Designing a minibinder against a DUF3883 domain protein

The target is a DUF3883 domain-containing protein from Proteus mirabilis.

Target sequence: MDTSSNSPYDLECHKNNTFRRVEVKGTTTEGDAVYVTRNEVLSAHSAECETDLYIVNNIDIFLQKDGNYYANGGLVNIIKNWKPEEKCLEATVYRYHLSKR

Starting minibinder: QEKYSEKEKALYSKYAGNPLFSGASIDEDGNLVIDVKNLIESFMVDPNSEEGKKLIKAFLKAIKENLEKKTGLPVIFTGEPYEN

In silico complex, binder last:
Amino acid sequence: MDTSSNSPYDLECHKNNTFRRVEVKGTTTEGDAVYVTRNEVLSAHSAECETDLYIVNNIDIFLQKDGNYYANGGLVNIIKNWKPEEKCLEATVYRYHLSKR
Amino acid sequence: QEKYSEKEKALYSKYAGNPLFSGASIDEDGNLVIDVKNLIESFMVDPNSEEGKKLIKAFLKAIKENLEKKTGLPVIFTGEPYEN
Repeated sequence: MDTSSNSPYDLECHKNNTFRRVEVKGTTTEGDAVYVTRNEVLSAHSAECETDLYIVNNIDIFLQKDGNYYANGGLVNIIKNWKPEEKCLEATVYRYHLSKR
Repeated sequence: QEKYSEKEKALYSKYAGNPLFSGASIDEDGNLVIDVKNLIESFMVDPNSEEGKKLIKAFLKAIKENLEKKTGLPVIFTGEPYEN
């Protein structure tokens, strides 16, 4: 039994007391794709609570003569009850556990 | 209407820091608190370089402004190296 869980008695999404997980991603692109981790995907598929994905896309970043970056623009796109479909996922990074060889 | 109800704000505050909130939470003062470690890692920028820090600062400012407009909640970032 894993004891690290202080499993909430119930944070499940009640109709009147809906708890939602929120993942936030930002991009300078139009947001056609964002990077997500394996744990984020697993959490989004959890039956206990829904996850929303907040994407702030189309951020314009530019370097000015003073050597500082400035940003303007941006649009917020929200994917409610985000359930990442396997066909939309592409693995990009692996952790290689040397001790398990 | 898309504003957060007082009940929803109270529930978020009660469960701030709970593992069910990944990347964002609402603190006891009603601020939307976003842990930027995962955000920074997804930007593929060296957060310890001088240029990387400047880029991250600008990017976080844009995220903050857009999310505050969308949610109506003040946004606070946590996590290094964004501390200003």

All structures and binding outcomes here are computer predictions, not measurements.

1. What does Leu20Lys + Leu55Ile do to the starting binder? Predicted affinity rises sharply, and this mutant becomes the working design. Binder loop residue 20 loses its faint contact with target Leu11 and Arg21, while residue 55, in the third helix, stays against target Tyr69. The binder shifts, bringing its Ile26 onto target Val22. That new hydrophobic contact may contribute, but neither mutation can be credited alone.

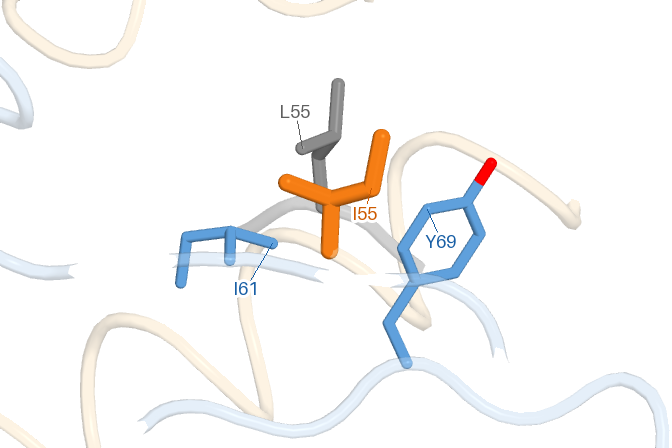
Leu55Ile beside target Ile61 and Tyr69, with the old side chain gray, the new one orange and target residues blue. Dashes in these pictures mark polar contacts in a single prediction; the description keeps to bonds found in a majority of the models.

2. How does Ile55Leu + Ile63Leu, in the third helix, compare? It is far inferior by the score and is discarded. Leu55 reaches target Ile61 as well as Tyr69, and Leu63 adds target Ile59 to Val56. However, the binder moves, and its Ile26, Leu32 and Leu39 lose target Val22, Tyr54 and Val24, respectively. A change in side-chain branching seems able to add local contacts while disturbing the wider fit.

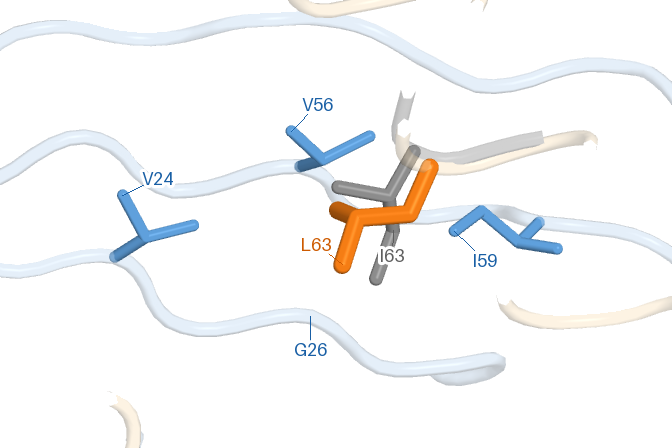
Ile63Leu near target Val24, Gly26, Val56 and Ile59.

3. What about Leu11Glu, in the first helix? It is predicted to be advantageous and joins the working design. The leucine only grazes target Leu42, whereas the glutamate forms a salt bridge with target Arg38. Binder Phe43 also settles against target Gly26. Pairing opposite charges probably makes better use of this position than a marginal hydrophobic contact does.

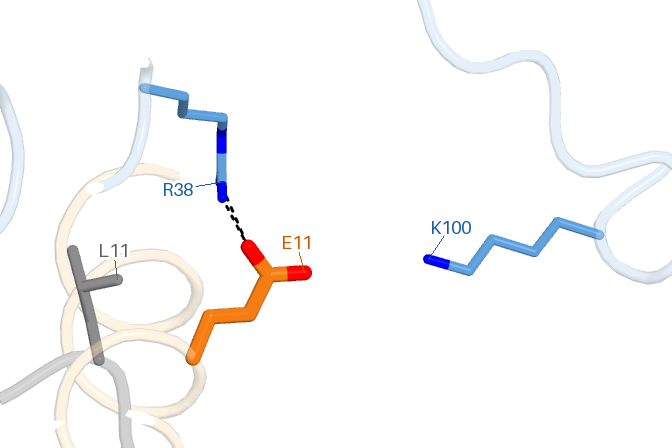
Leu11Glu with target Arg38 and Lys100, the old binder overlaid on the new pose.

4. Does Tyr12Ile + Glu28Pro + Ile55Leu help or hurt? It is expected to hurt badly and is dropped. In the first helix, Tyr12 rests on target Leu42 and Ser46, which the smaller isoleucine does not hold. Loop residue 28 loses a glancing contact with target His14 and Asn17, and residue 55 keeps target Tyr69 but loses Ile61. The binder shifts, and its Ile26 releases target Arg20. Both mutants that restore Leu55 fare poorly, which casts suspicion on it without isolating it.

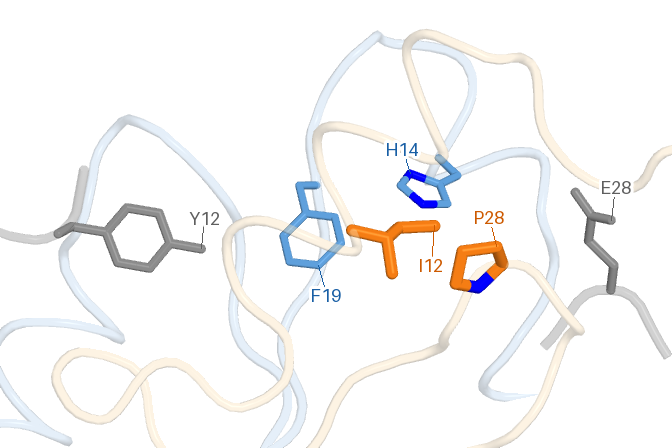
Tyr12Ile + Glu28Pro with target His14 and Phe19, the old binder overlaid on the new pose.

5. What follows from Tyr15Ser + Ser42Asp, in the first and second helices? The pair is predicted to be tolerated, with no real gain, so the working design stays. Ser15 loses the tyrosine's contact with target Asn39. Ser42 lies against target Lys25, but aspartate only brushes that lysine and target Tyr35, with no salt bridge despite the opposite charge. The lost contacts appear dispensable, unless the two mutations offset each other.

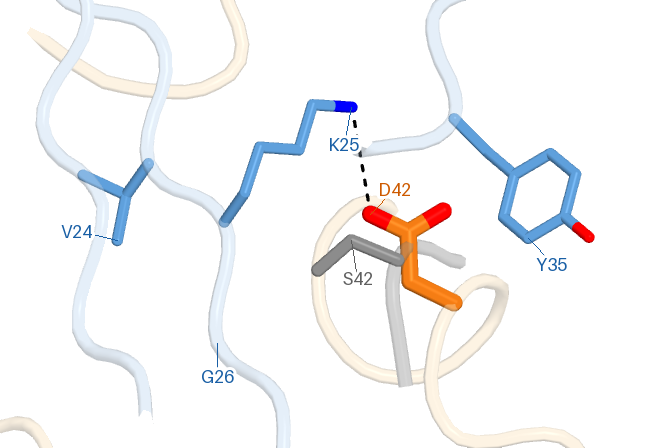
Ser42Asp near target Val24, Lys25, Gly26 and Tyr35.

6. How does Ala62Leu fare in the third helix? Predicted affinity falls, and the mutant is set aside. Alanine touches target Ile59, and leucine extends to target Ala71 and Asn72 too. Meanwhile, binder Phe59, one turn away, loses target Gly26 and Thr27. The larger side chain may be hard to accommodate beside that bulky ring.

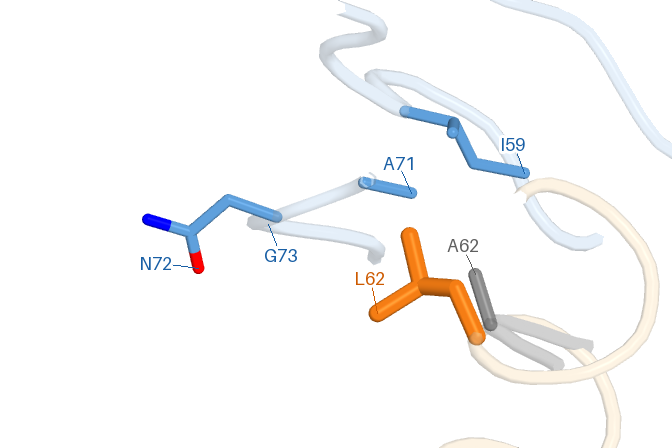
Ala62Leu near target Ile59, Ala71, Asn72 and Gly73.

7. What is the effect of Ala24Arg + Leu32Met + Glu41Asp? It is predicted to be harmful and is not kept. Ala24, in the binder's first strand, lies against target Val22 and shares a backbone hydrogen bond with it; arginine does neither. In the second strand, Met32 keeps target Tyr54 but also loses Val22. Residue 41, in the second helix, gives up a faint contact with target Thr37, and the binder shifts. Weaker strand pairing and poorer coverage of the valine are plausible causes.

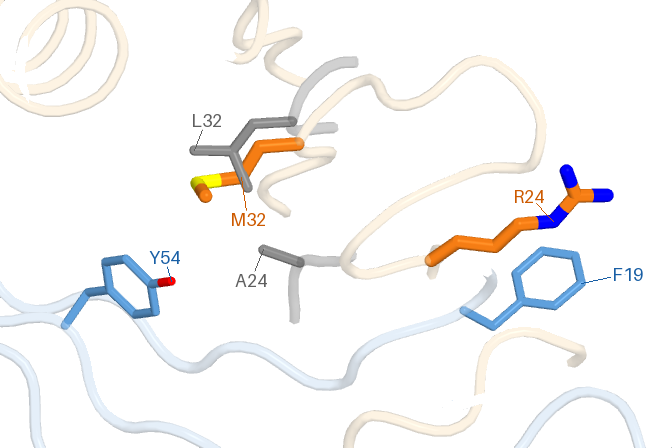
Ala24Arg + Leu32Met with target Phe19 and Tyr54, the old binder overlaid on the new pose.

8. Where does Glu51Lys + Leu67Phe, in the third helix, leave the binder? The mutant is inferior by the score, so the working design stands. Lys51 still lies against target Tyr69 but lacks the glutamate's hydrogen bond to it. Leu67 sits among target Val24, Tyr54, Val56 and Val76, and the flat phenylalanine ring misses Val76. The binder moves, separating its Ile26 from target Arg20. Either the missing hydrogen bond or a poorer hydrophobic fit could be responsible.

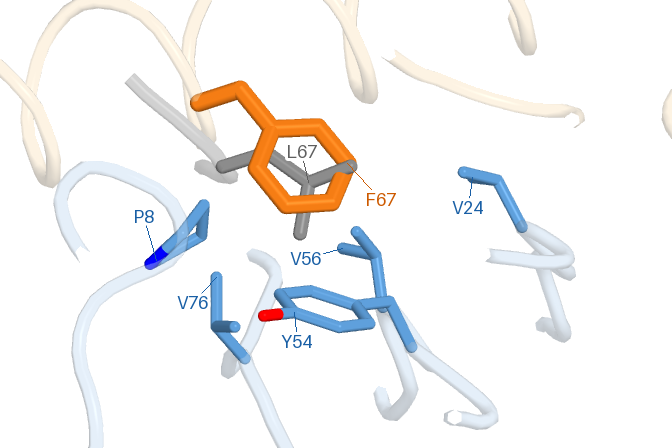
Leu67Phe near target Pro8, Val24, Tyr54, Val56 and Val76.

9. What happens with Ile26Glu, in the first strand? It is predicted to be damaging and is rejected. Isoleucine rests on target Phe19, Arg20 and Val22, with backbone hydrogen bonds to Phe19 and Arg20. Glutamate keeps no lasting contact, even with the oppositely charged arginine, and the binder shifts. This single mutation suggests that a hydrophobic, strand-favoring side chain helps hold the two backbones together.

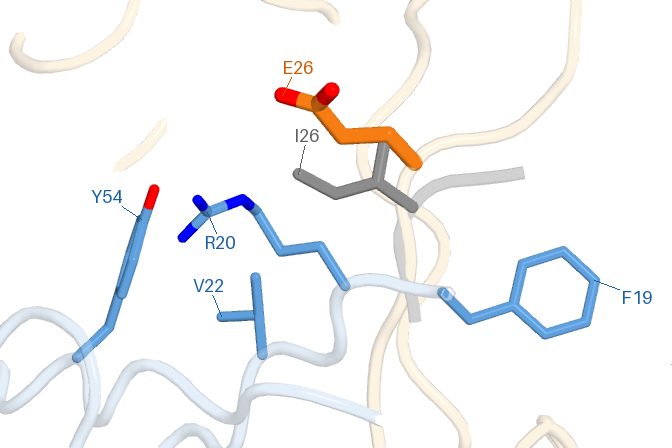
Ile26Glu near target Phe19, Arg20, Val22 and Tyr54.

10. How does Glu11Ile + Phe43Trp turn out? The pair is expected to hurt and is left behind. Isoleucine cannot form the salt bridge with target Arg38. In the second helix, tryptophan replaces the phenylalanine's packing on target Gly26 with a hydrogen bond to its backbone, and the pose changes. The result fits the earlier advantage of glutamate over leucine at binder position 11, though the tryptophan may share the cost.

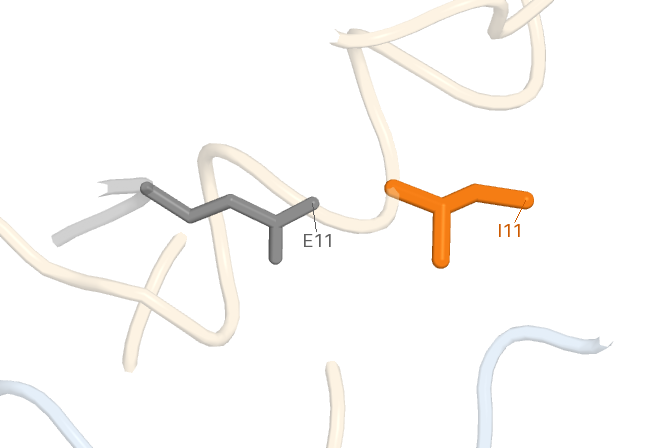
Glu11Ile, with the old binder overlaid on the new pose and no target residue close enough to draw.

11. What comes of Gly23Arg, in the loop just before the first strand? Predicted affinity falls steeply, and the glycine stays. It makes only light contact with target Val22 and Glu23. Arginine forms a salt bridge with target Glu40 but also approaches the positive target Lys25, while binder Ile26 loses its packing and backbone hydrogen bond with target Arg20. Charge repulsion and the loss of glycine's backbone freedom may outweigh the new salt bridge.

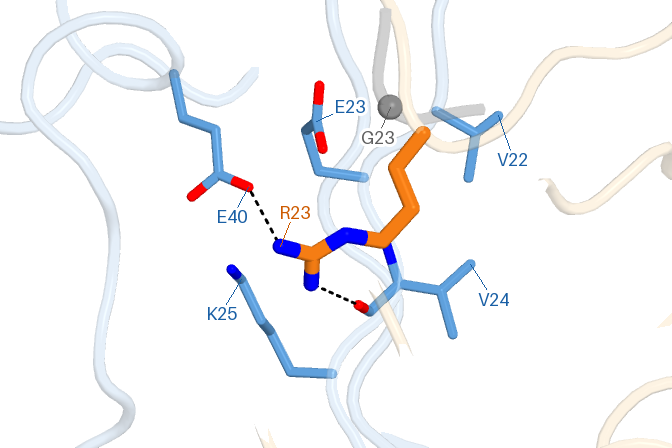
Gly23Arg near target Val22, Glu23, Val24, Lys25 and Glu40.

12. What about Phe59Met + Ala62Leu + Pro81Asp? The combination is predicted to be helpful and becomes the working design. In the third helix, Met59 keeps target Ile59 and Ile61 but gives up the ring's contacts with target Gly26, Thr27 and Thr28. Leu62 again adds target Ala71 and Asn72, and binder Lys70 gains target Ile78. Since Ala62Leu alone is unfavorable, flexible methionine may be making room for it. Loop residue 81 has no lasting target contact in either form, though an indirect effect remains possible.

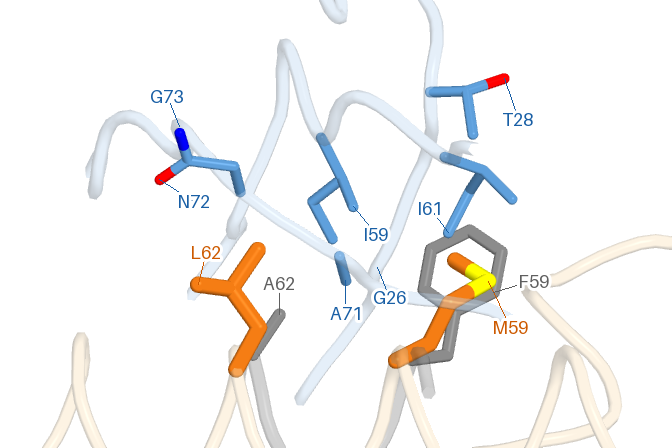
Phe59Met + Ala62Leu near target Gly26, Thr28, Ile59, Ile61, Ala71, Asn72 and Gly73.

13. How does the binder respond to the loop mutations Ala16Lys + Phe21Leu? They are predicted to be harmless but bring no advantage, and are not adopted. Ala16 only skims target Arg21 and Ser46, as Phe21 does target Glu23. Neither replacement holds a contact, while binder Ile55 gains target Ile61. These loop positions probably contribute little directly.

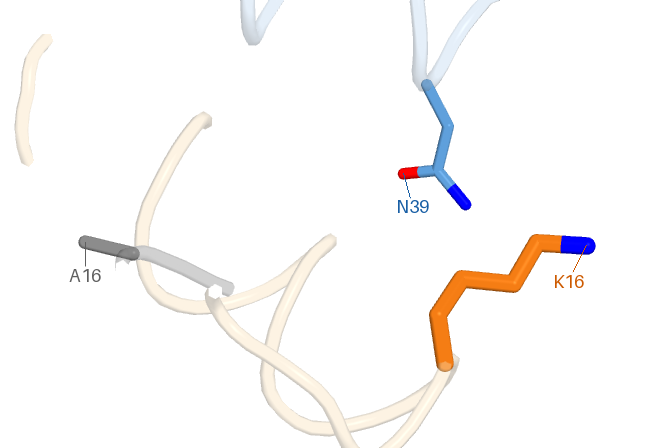
Ala16Lys with target Asn39, the old binder overlaid on the new pose.

14. What does Asp29Glu do in the loop between the strands? Predicted affinity is essentially unchanged, and the aspartate is retained. Neither acid makes lasting contact with the target, so the extra length presumably matters little. Binder Lys70 loses target Ile78 at no evident cost.

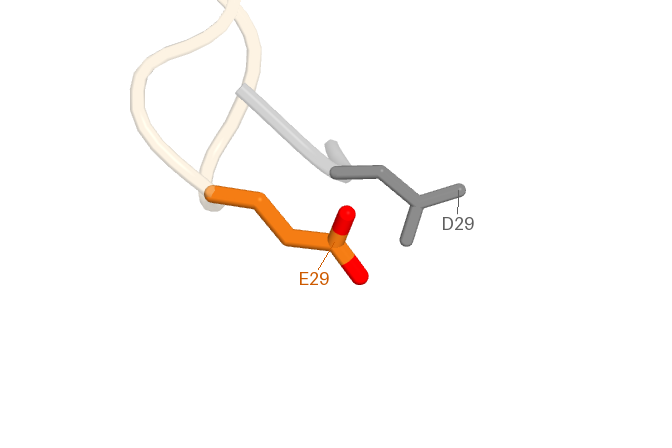
Asp29Glu, with no target residue close enough to draw.

15. Does Phe21Tyr + Met59Lys help or hurt? It is expected to hurt, and the working design is kept. Tyr21 makes only light contacts with target Arg21, Glu23 and Ser43. Lys59 still touches target Ile61 but loses target Ile59, and binder Phe43 leaves target Gly26. A charged side chain probably suits these isoleucines less well than methionine does, although the tyrosine's effect cannot be separated out.

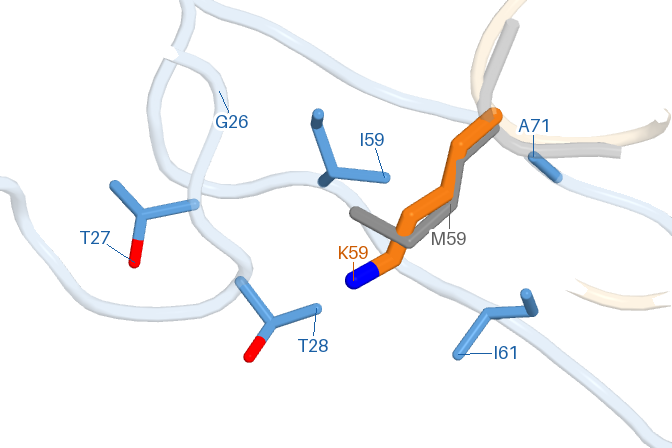
Met59Lys near target Gly26, Thr27, Thr28, Ile59, Ile61 and Ala71.

16. What is the result of Tyr4Asp + Ala16Ile + Met59Val? The mutant is inferior by the score and is discarded. Loop residue 4 holds no target contact either way, and residue 16 trades faint contacts with target Arg21 and Ser46 for one with Arg38. Valine, like lysine, keeps target Ile61 but loses target Ile59. The binder shifts, and its Ser42 and Phe43 leave target Gly26. Position 59 may need reach as well as hydrophobicity, though the other mutations could contribute.

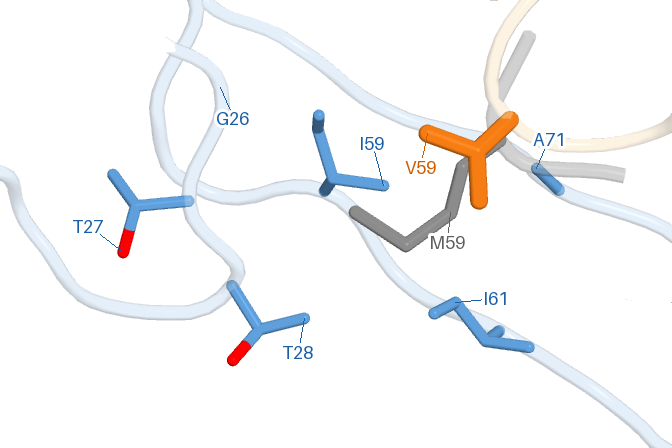
Met59Val near target Gly26, Thr27, Thr28, Ile59, Ile61 and Ala71.

The best design overall is mutant 12, which carries Leu11Glu + Leu20Lys + Leu55Ile + Phe59Met + Ala62Leu + Pro81Asp. It is far superior to the start by the score, and its interface is predicted with confidence.

Final sequence: QEKYSEKEKAEYSKYAGNPKFSGASIDEDGNLVIDVKNLIESFMVDPNSEEGKKIIKAMLKLIKENLEKKTGLPVIFTGEDYEN

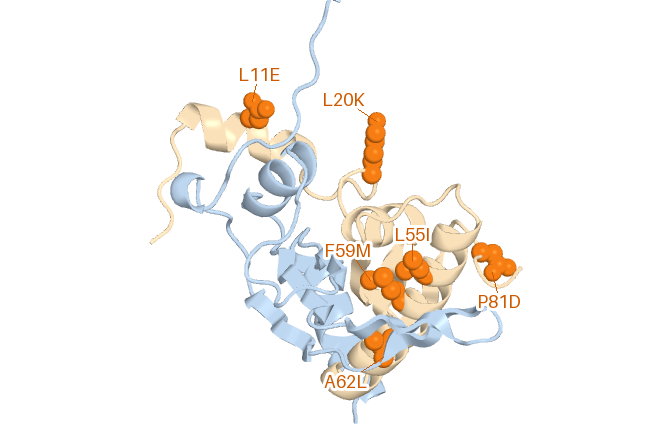
The final complex, with the target pale blue, the binder pale orange and side chains that differ from the start as orange spheres.

Against this target, the predictions favor a binder strand paired with the target's strand around Val22. That means keeping glycine at binder position 23, a small Ala24 and a hydrophobic Ile26. Binder Leu32, Ile34 and Leu39 extend the nonpolar cover over target Val22, Val24 and Tyr54, while binder Ser42 and Phe43 meet target Gly26.

Along the third helix, the favored side chains are mostly aliphatic. Binder Ile55 lies on target Tyr69, with binder Glu51 supplying a hydrogen bond. Binder Met59 and Leu62, best taken together, cover target Ile59, Ile61 and Ala71, and binder Ile63 and Leu67 cover target Val56 and its neighbors. In the first helix, the predictions favor Tyr12 against target Leu42 and glutamate at position 11, although its salt bridge with target Arg38 is not a steady feature of the final model.

The clearest things to avoid are arginine at binder position 23, glutamate at 26, and Leu62 alongside Phe59. Leucine at 55 and charged or short side chains at 59 also look unfavorable, though they appear in these mutants only with other mutations. An added contact or salt bridge tends not to pay off when it comes at the expense of strand pairing or existing hydrophobic packing.